The target was a DUF1684 domain-containing protein from a Chloroflexota bacterium; the sequence used may be a single domain of it. Its site was a surface of loops, strands and short helical stretches, rich in tyrosines, with a few charged residues.

Target sequence: MLSPRWFTYEPRFRFTSTIEPDLAQLALGSTRERERSAERLGWFDLVIGGVDCRLAVTRLLEPGVPKDSLQIFFRDLTTGEETYGLGRYLDLEEAGEGSYVVDFNRAYNPACAYSPHYNCPVPPAENRLEVAVTAGEMTPR

Starting binder, a 79-residue minibinder: NEEEKEEIIERMKRRIYLAGLDEDEKKEFDKKVEKIRKKVKEKNLNAEELNIALMALMLYFGGEIDEDEYKKLVRAVRR

Predicted structure:
Amino acid sequence: MLSPRWFTYEPRFRFTSTIEPDLAQLALGSTRERERSAERLGWFDLVIGGVDCRLAVTRLLEPGVPKDSLQIFFRDLTTGEETYGLGRYLDLEEAGEGSYVVDFNRAYNPACAYSPHYNCPVPPAENRLEVAVTAGEMTPR
Amino acid sequence: NEEEKEEIIERMKRRIYLAGLDEDEKKEFDKKVEKIRKKVKEKNLNAEELNIALMALMLYFGGEIDEDEYKKLVRAVRR
Repeated sequence: MLSPRWFTYEPRFRFTSTIEPDLAQLALGSTRERERSAERLGWFDLVIGGVDCRLAVTRLLEPGVPKDSLQIFFRDLTTGEETYGLGRYLDLEEAGEGSYVVDFNRAYNPACAYSPHYNCPVPPAENRLEVAVTAGEMTPR
Repeated sequence: NEEEKEEIIERMKRRIYLAGLDEDEKKEFDKKVEKIRKKVKEKNLNAEELNIALMALMLYFGGEIDEDEYKKLVRAVRR
């Protein structure tokens, strides 16, 4: 039986940051062999667990996706261990004055963790973090 | 608790929207989400009950359970 599981909330995985602008078109891989068209808006530069990390901030360029729907698609050292093997997603919310809340405690599994029928974006190579992000949703049981 | 429930719903919607649904599928998913939202208010569902209902919907749209199984799971959380 698949049941959602979550790490205990950990304040050290919550950040507030601004996006360093760096606009580019991306073709993200996906679970169903189709590329997903996306746009990188820029980067967050964060120190996570003492490790300097850089994360691309992306928006899918598909009909019906809100223009203000910004995500981080990422992998970390828990990926394929405590957390889902394809990576996890974060949705971004503005914190005012051009800042965003980046809270890995809210990182969640793609729908593909629960059904192979879905077609889910694969995190870009640059969003493979060299730190264990022990926050957010874990591999379903 | 009300903020938590809304967060749970919005996260599920985003998860599904990112999963490659076409426009018609998104509309149908939204209709079922609104039925669950209505049930939350009418039956005063807690966060755990809401999560079960939304997981059932995700499994149904993912083809992991059929409509009869979906309806049974959602009905079971109405206590």

All complexes were modelled, and every binding outcome was a prediction rather than a measurement. Each candidate was built on and compared with the baseline, the best design up to that point. Changes always refer to the binder.

M58N with E64F: a far worse binder, by prediction. Met58, in the binder's third helix, had packed against target Ala111, Tyr114 and Tyr118, and Glu64, in the following loop, had hydrogen-bonded to target Ser115. The candidate found no reliable placement and was dropped. Putting a polar amide on a hydrophobic patch or losing the hydrogen bond could each have been responsible.

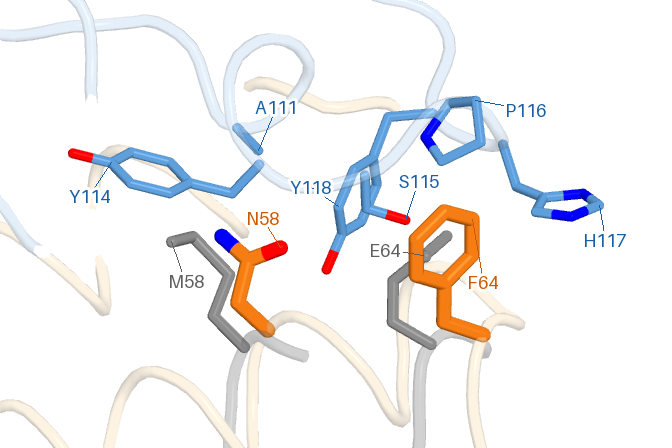
M58N and E64F near target Tyr114, Ser115 and Tyr118, with old side chains gray, new ones orange and target residues blue. These views use one predicted model apiece and draw its polar contacts as dashes; the text follows the consensus of the predictions, so the two can differ.

After E7Q, L18N and K26R, predicted affinity was level with the baseline, which stayed. In the first helix, Gln7 gave up a salt bridge to target Arg106. Leu18 had rested on target Leu60, Gln71 and Tyr89; Asn18 kept Tyr89 and hydrogen-bonded to Gln71 and Tyr108, perhaps compensating for lost packing. In the second helix, Arg26 bonded to the target backbone at Gly64 instead of Pro63.

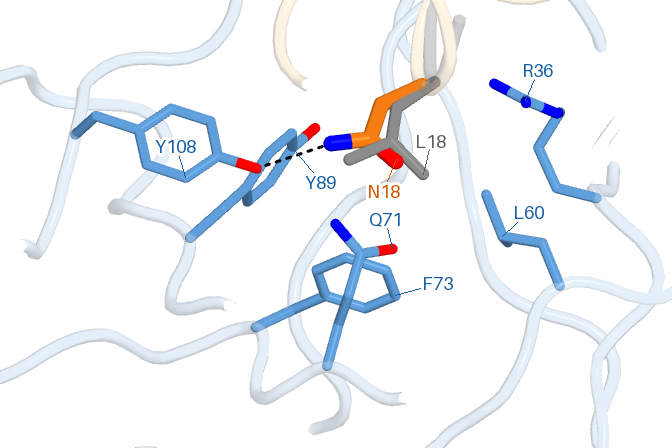
L18N among target Arg36, Leu60, Gln71, Tyr89 and Tyr108.

With A19N and M58Y, the binder was expected to bind much less tightly. Binder Ala19 had lain against target Tyr118 and made a backbone-to-backbone hydrogen bond with Asn119, while Met58 also leaned on Tyr118. Both replacements added bulk around that ring, so crowding may explain why no convincing complex formed. Neither was kept.

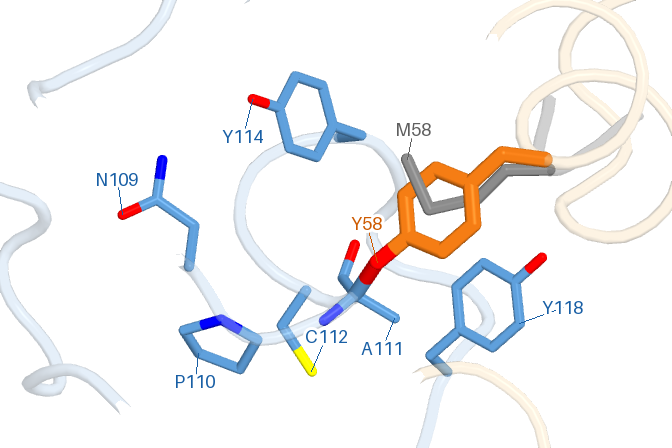
M58Y beside target Ala111, Tyr114 and Tyr118.

On the modelled evidence, G62A was a gain for binding. Gly62, at the end of the third helix, had offered backbone hydrogen bonds to target Ser115 and Tyr118. Ala62 instead packed against His117 and Tyr118. Its methyl group probably filled a small gap, and alanine also suits a helix better than glycine. This became the baseline.

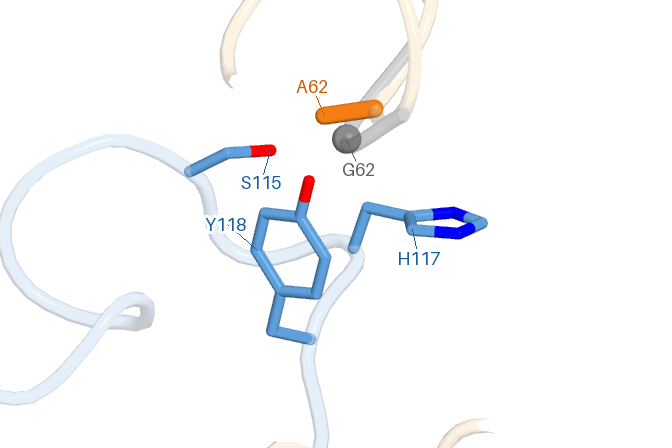
G62A next to target Ser115, His117 and Tyr118.

The binder with R11A, E23K and L73F was predicted to underperform the baseline and was set aside. Arg11, in the first helix, had been lying against target Trp6 and Tyr108, which alanine did not reach. Lys23 lost a faint contact with the target's Pro63–Gly64 loop, while Phe73, in the fourth helix, picked up target Met1. The binder's Glu7 also lost its salt bridge. Removing the long side chain at 11 was a plausible cause, though not an isolated one.

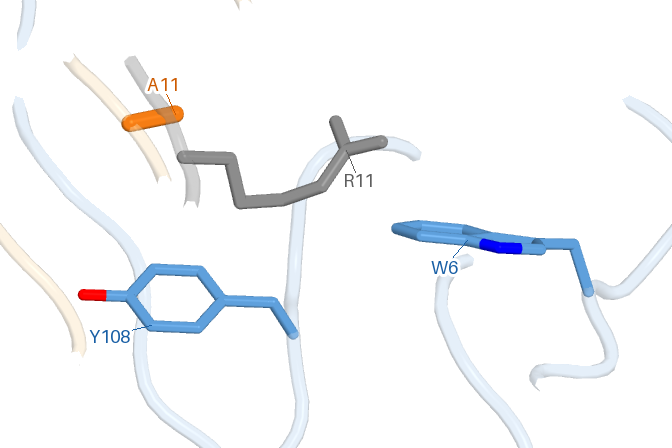
R11A facing target Trp6 and Tyr108.

Predicted effect on affinity of R15Y, K26V and M55V: strongly detrimental. Binder Arg15 had packed on target Tyr108, Pro110 and Ala111, hydrogen-bonded to the Asn109 backbone and formed a salt bridge with Glu137. Met55 had touched target Leu2 and Tyr114, and Lys26 only grazed Pro63. Tyrosine could not replace the charge, and valine has less reach than methionine. With no dependable pose to separate these effects, all were discarded.

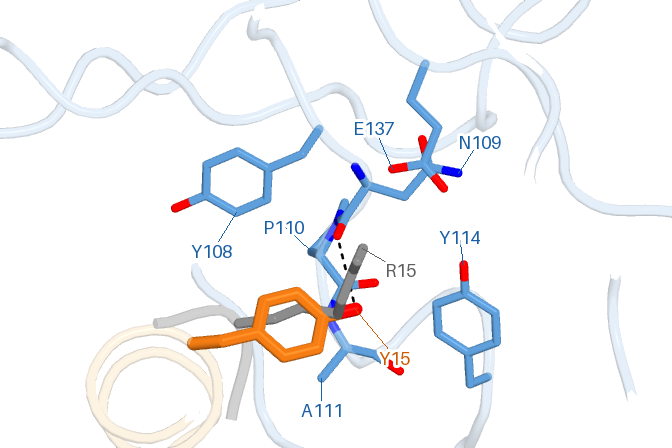
R15Y near target Tyr108, Pro110, Ala111 and Glu137.

R11E: a much worse binder in the predictions, and not retained. The model no longer placed the binder with any certainty. Arginine can lay its long chain and flat, positive tip against aromatic rings such as target Trp6 and Tyr108. A shorter, negative glutamate presumably suited those rings poorly, even with the target's positive Arg106 nearby.

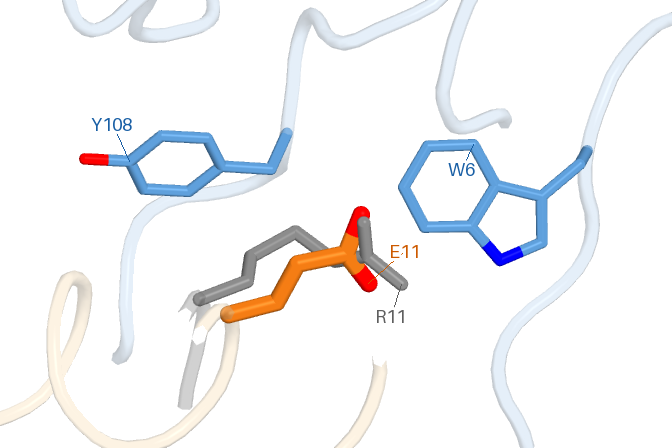
R11E opposite target Trp6 and Tyr108.

After R15M and E23L, the binder showed computed parity with the baseline, so neither was adopted here. Met15 lost the bonds to target Asn109 and Glu137 but kept the packing on Tyr108, Pro110 and Ala111 and added Tyr114. Leu23 just brushed target Gly64. This suggested that much of Arg15's value lay in its long, flexible chain.

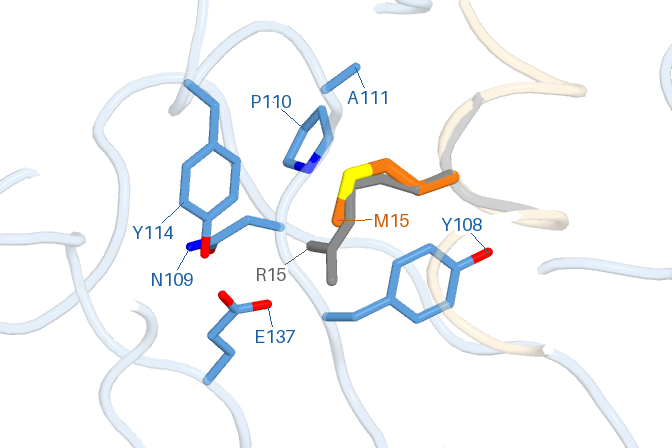
R15M against target Tyr108, Pro110, Ala111 and Tyr114, with Glu137 nearby.

With R11Y, the binder was expected to bind about as tightly, and Arg11 stayed. Tyr11 preserved the packing on target Trp6 and Tyr108 and also touched Arg106, while a few contacts shifted elsewhere. A positive charge was evidently dispensable here if the side chain could still cover the rings.

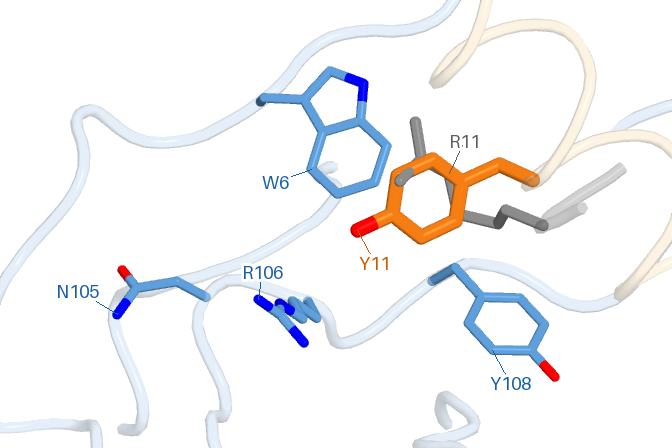
R11Y beside target Trp6, Arg106 and Tyr108.

Judged by the models, A56G, M58F and A62Y together were a heavy loss for binding and went no further. Binder Ala56 had made no lasting contact, but Met58 and Ala62 both sat against target Tyr118. No credible complex emerged. The new rings may have overfilled that space, and glycine may have loosened the third helix.

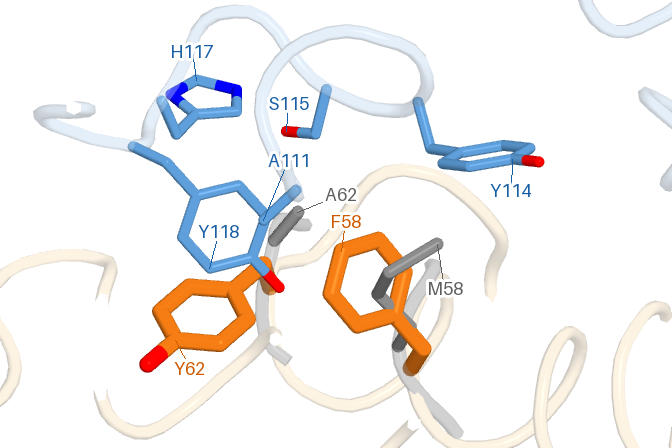
M58F and A62Y near target Tyr114, His117 and Tyr118.

The binder with M58L was predicted to outbind the baseline and replaced it. Leu58 kept the packing on target Tyr114 and Tyr118 and the backbone hydrogen bond to Tyr118, though it no longer clearly met Ala111. Nearby, binder Arg15 reached Tyr114, and Ala62 traded its His117 contact for a backbone bond to Tyr118. Leucine is hydrophobic, similar in size to methionine and less flexible, so it may have settled between the tyrosines at lower cost.

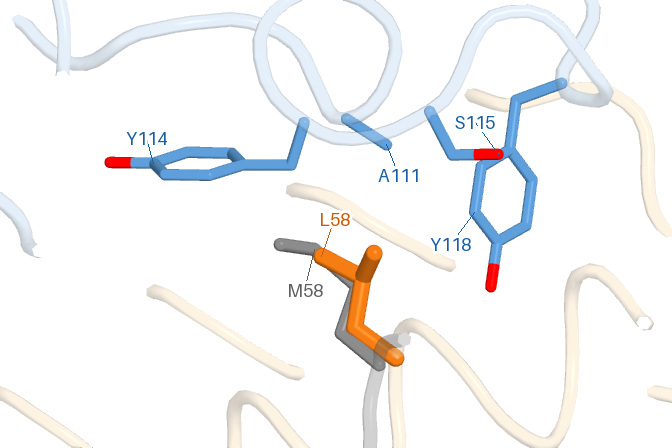
M58L with target Ala111, Tyr114 and Tyr118.

Expected effect on affinity of E23L and E64D: beneficial, and both were carried forward. Binder Glu64 had hydrogen-bonded to target Ser115 and merely rested on His117; the shorter Asp64 hydrogen-bonded to both. Leu23, like the glutamate before it, hardly met the target. The contacts pointed to a better-placed carboxylate, but E64D was never tried alone.

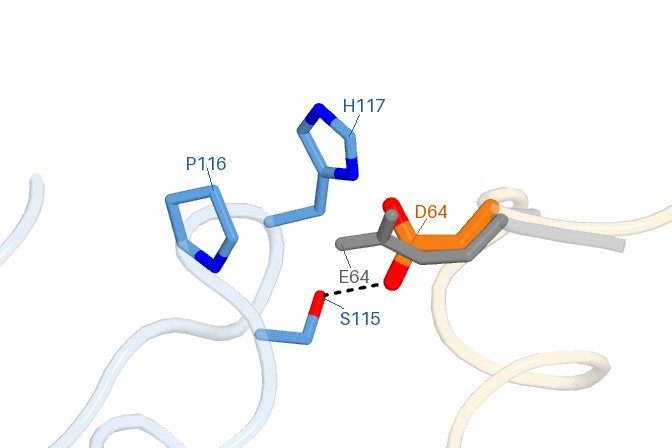
E64D by target Ser115, Pro116 and His117.

R15V with A62F: a far worse predicted binder, which was rejected. The complex could not be modelled with confidence. Short, branched valine was unlikely to span the surface from target Tyr108 to Ala111 as Arg15 had, and it could not pair with Glu137. Phenylalanine put a large ring where a methyl had sufficed against target Tyr118. Either could have been enough.

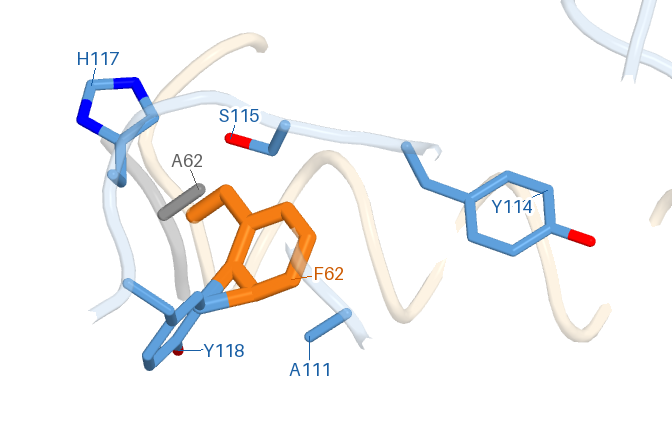
A62F near target Ser115, His117 and Tyr118.

After A47E, modelled affinity stayed on a par with the baseline, and the change was left out. Position 47, in the third helix, made no steady contact with the target as either residue, so the added charge had no obvious partner.

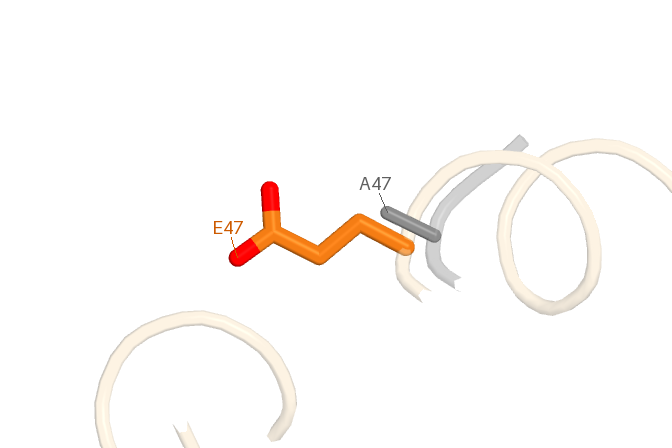
A47E, with no target residue close enough to be drawn.

With E7R, the binder was expected to bind just as tightly, and the baseline stood. By then, binder Glu7 was only skimming target Arg106. Arg7 placed a like charge near it without apparent penalty, suggesting that the original salt bridge mattered little in this design.

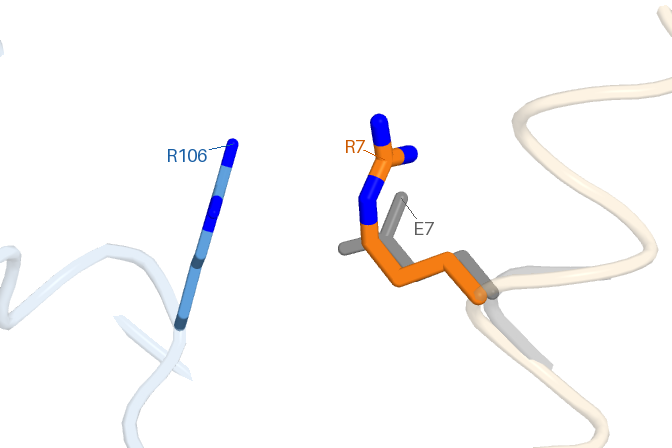
E7R near target Arg106.

As modelled, I52K, L58A and L59Y, all in the third helix, were a loss for binding and were not taken up. Ala58 retained the backbone bond to target Tyr118 but lost leucine's packing on Ala111, Tyr114 and Tyr118. Tyr59 kept the contact with target Met1, added Tyr114 and bonded to the Leu2 backbone; position 52 stayed marginal. Those additions apparently did not make up for the space vacated at 58.

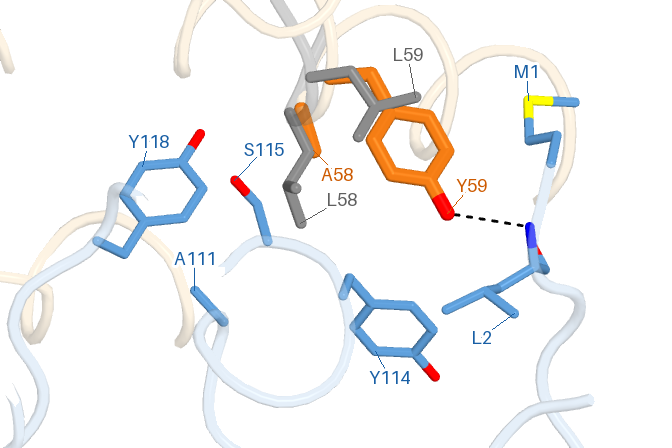
L58A and L59Y near target Met1, Leu2, Tyr114 and Tyr118.

The binder with E7R, I16L and A19G outbound the baseline in the predictions and took its place. Arg7 again sat near target Arg106, and Leu16 packed on Tyr118 as isoleucine had. Gly19 gave up its Tyr118 contact but kept the backbone bond to Asn119. Binder Leu18 gained target Phe73, while Leu21 left Tyr118. Since E7R alone had been neutral, the gain probably involved 16, 19 or both, perhaps by letting the first helix seat more snugly.

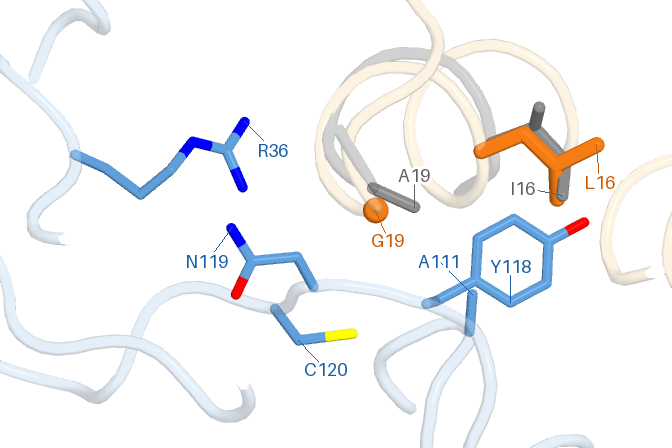
A19G and I16L near target Arg36, Tyr118 and Asn119.

Effect on affinity of A47K, A62G and K71E: none expected, and none of them was kept. Binder positions 47 and 71 had no steady target contacts before or after. Gly62 lost the packing on target Tyr118 but held the backbone bond. The methyl group seemed to matter less in this setting than it had earlier, and the contacts did not show why.

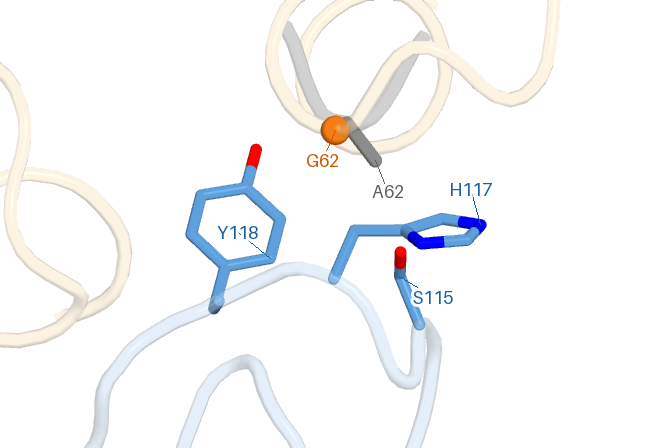
A62G alongside target Ser115, His117 and Tyr118.

R15W with K26E: a much worse binder by computation, leaving the baseline unchanged. Trp15 kept arginine's packing and its bond to the target Asn109 backbone, and added Tyr114, but lost the Glu137 salt bridge. Glu26 lost lysine's hydrogen bond to the target Pro63 backbone. Binder Arg11 also slipped off Trp6, and Leu58 off Tyr114. Since Met15 had managed without the salt bridge, tryptophan's bulk or the charge reversal at 26 was the likelier cause.

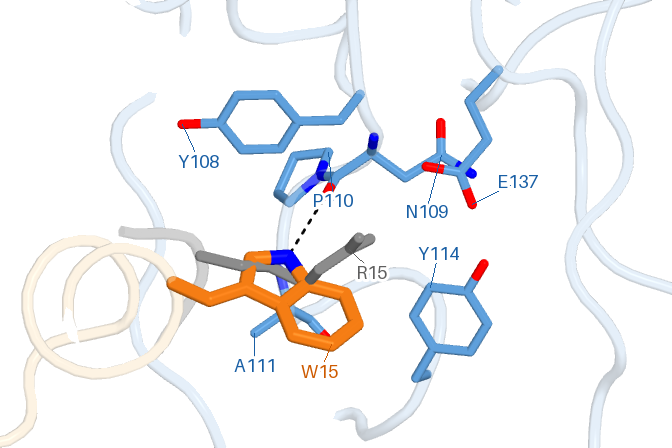
R15W among target Tyr108, Asn109, Pro110, Tyr114 and Glu137.

The best design overall carried E7R, I16L, A19G, E23L, M58L, G62A and E64D. It was predicted to bind far better than the starting binder, with a confidently modelled interface.

Final sequence: NEEEKERIIERMKRRLYLGGLDLDEKKEFDKKVEKIRKKVKEKNLNAEELNIALMALLLYFAGDIDEDEYKKLVRAVRR

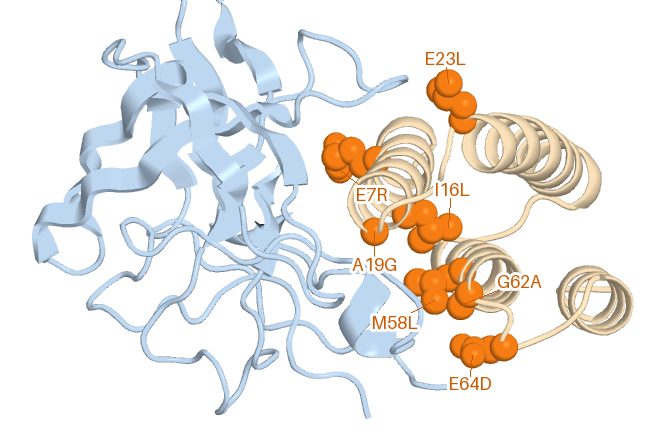
The final complex, with the target pale blue, the binder pale orange and side chains that differ from the start as orange spheres.

Overall, the predictions favored a close, modestly sized fit around target Tyr114 and Tyr118. On the binder, that meant leucine at 58, alanine or glycine at 62, and leucine at 16 together with glycine at 19, whose backbone met target Asn119. Aspartate at 64, facing target Ser115 and His117, was part of a favored pair of changes. Along the first helix, position 11 called for arginine or tyrosine against target Trp6 and Tyr108, and position 15 for a long, flexible arginine or methionine across Tyr108, Pro110 and Ala111. Leu18 covered the target's strands, although a candidate with asparagine there held level. Charge at 7, 47 and 71 appeared to matter little.

The clearest thing to avoid was glutamate at 11. The predictions also went against candidates with aromatic residues at 15, 58 or 62, alanine at 11 or 58, valine at 15, or asparagine at 19 or 58, though each of those came with other changes that may have shared the blame.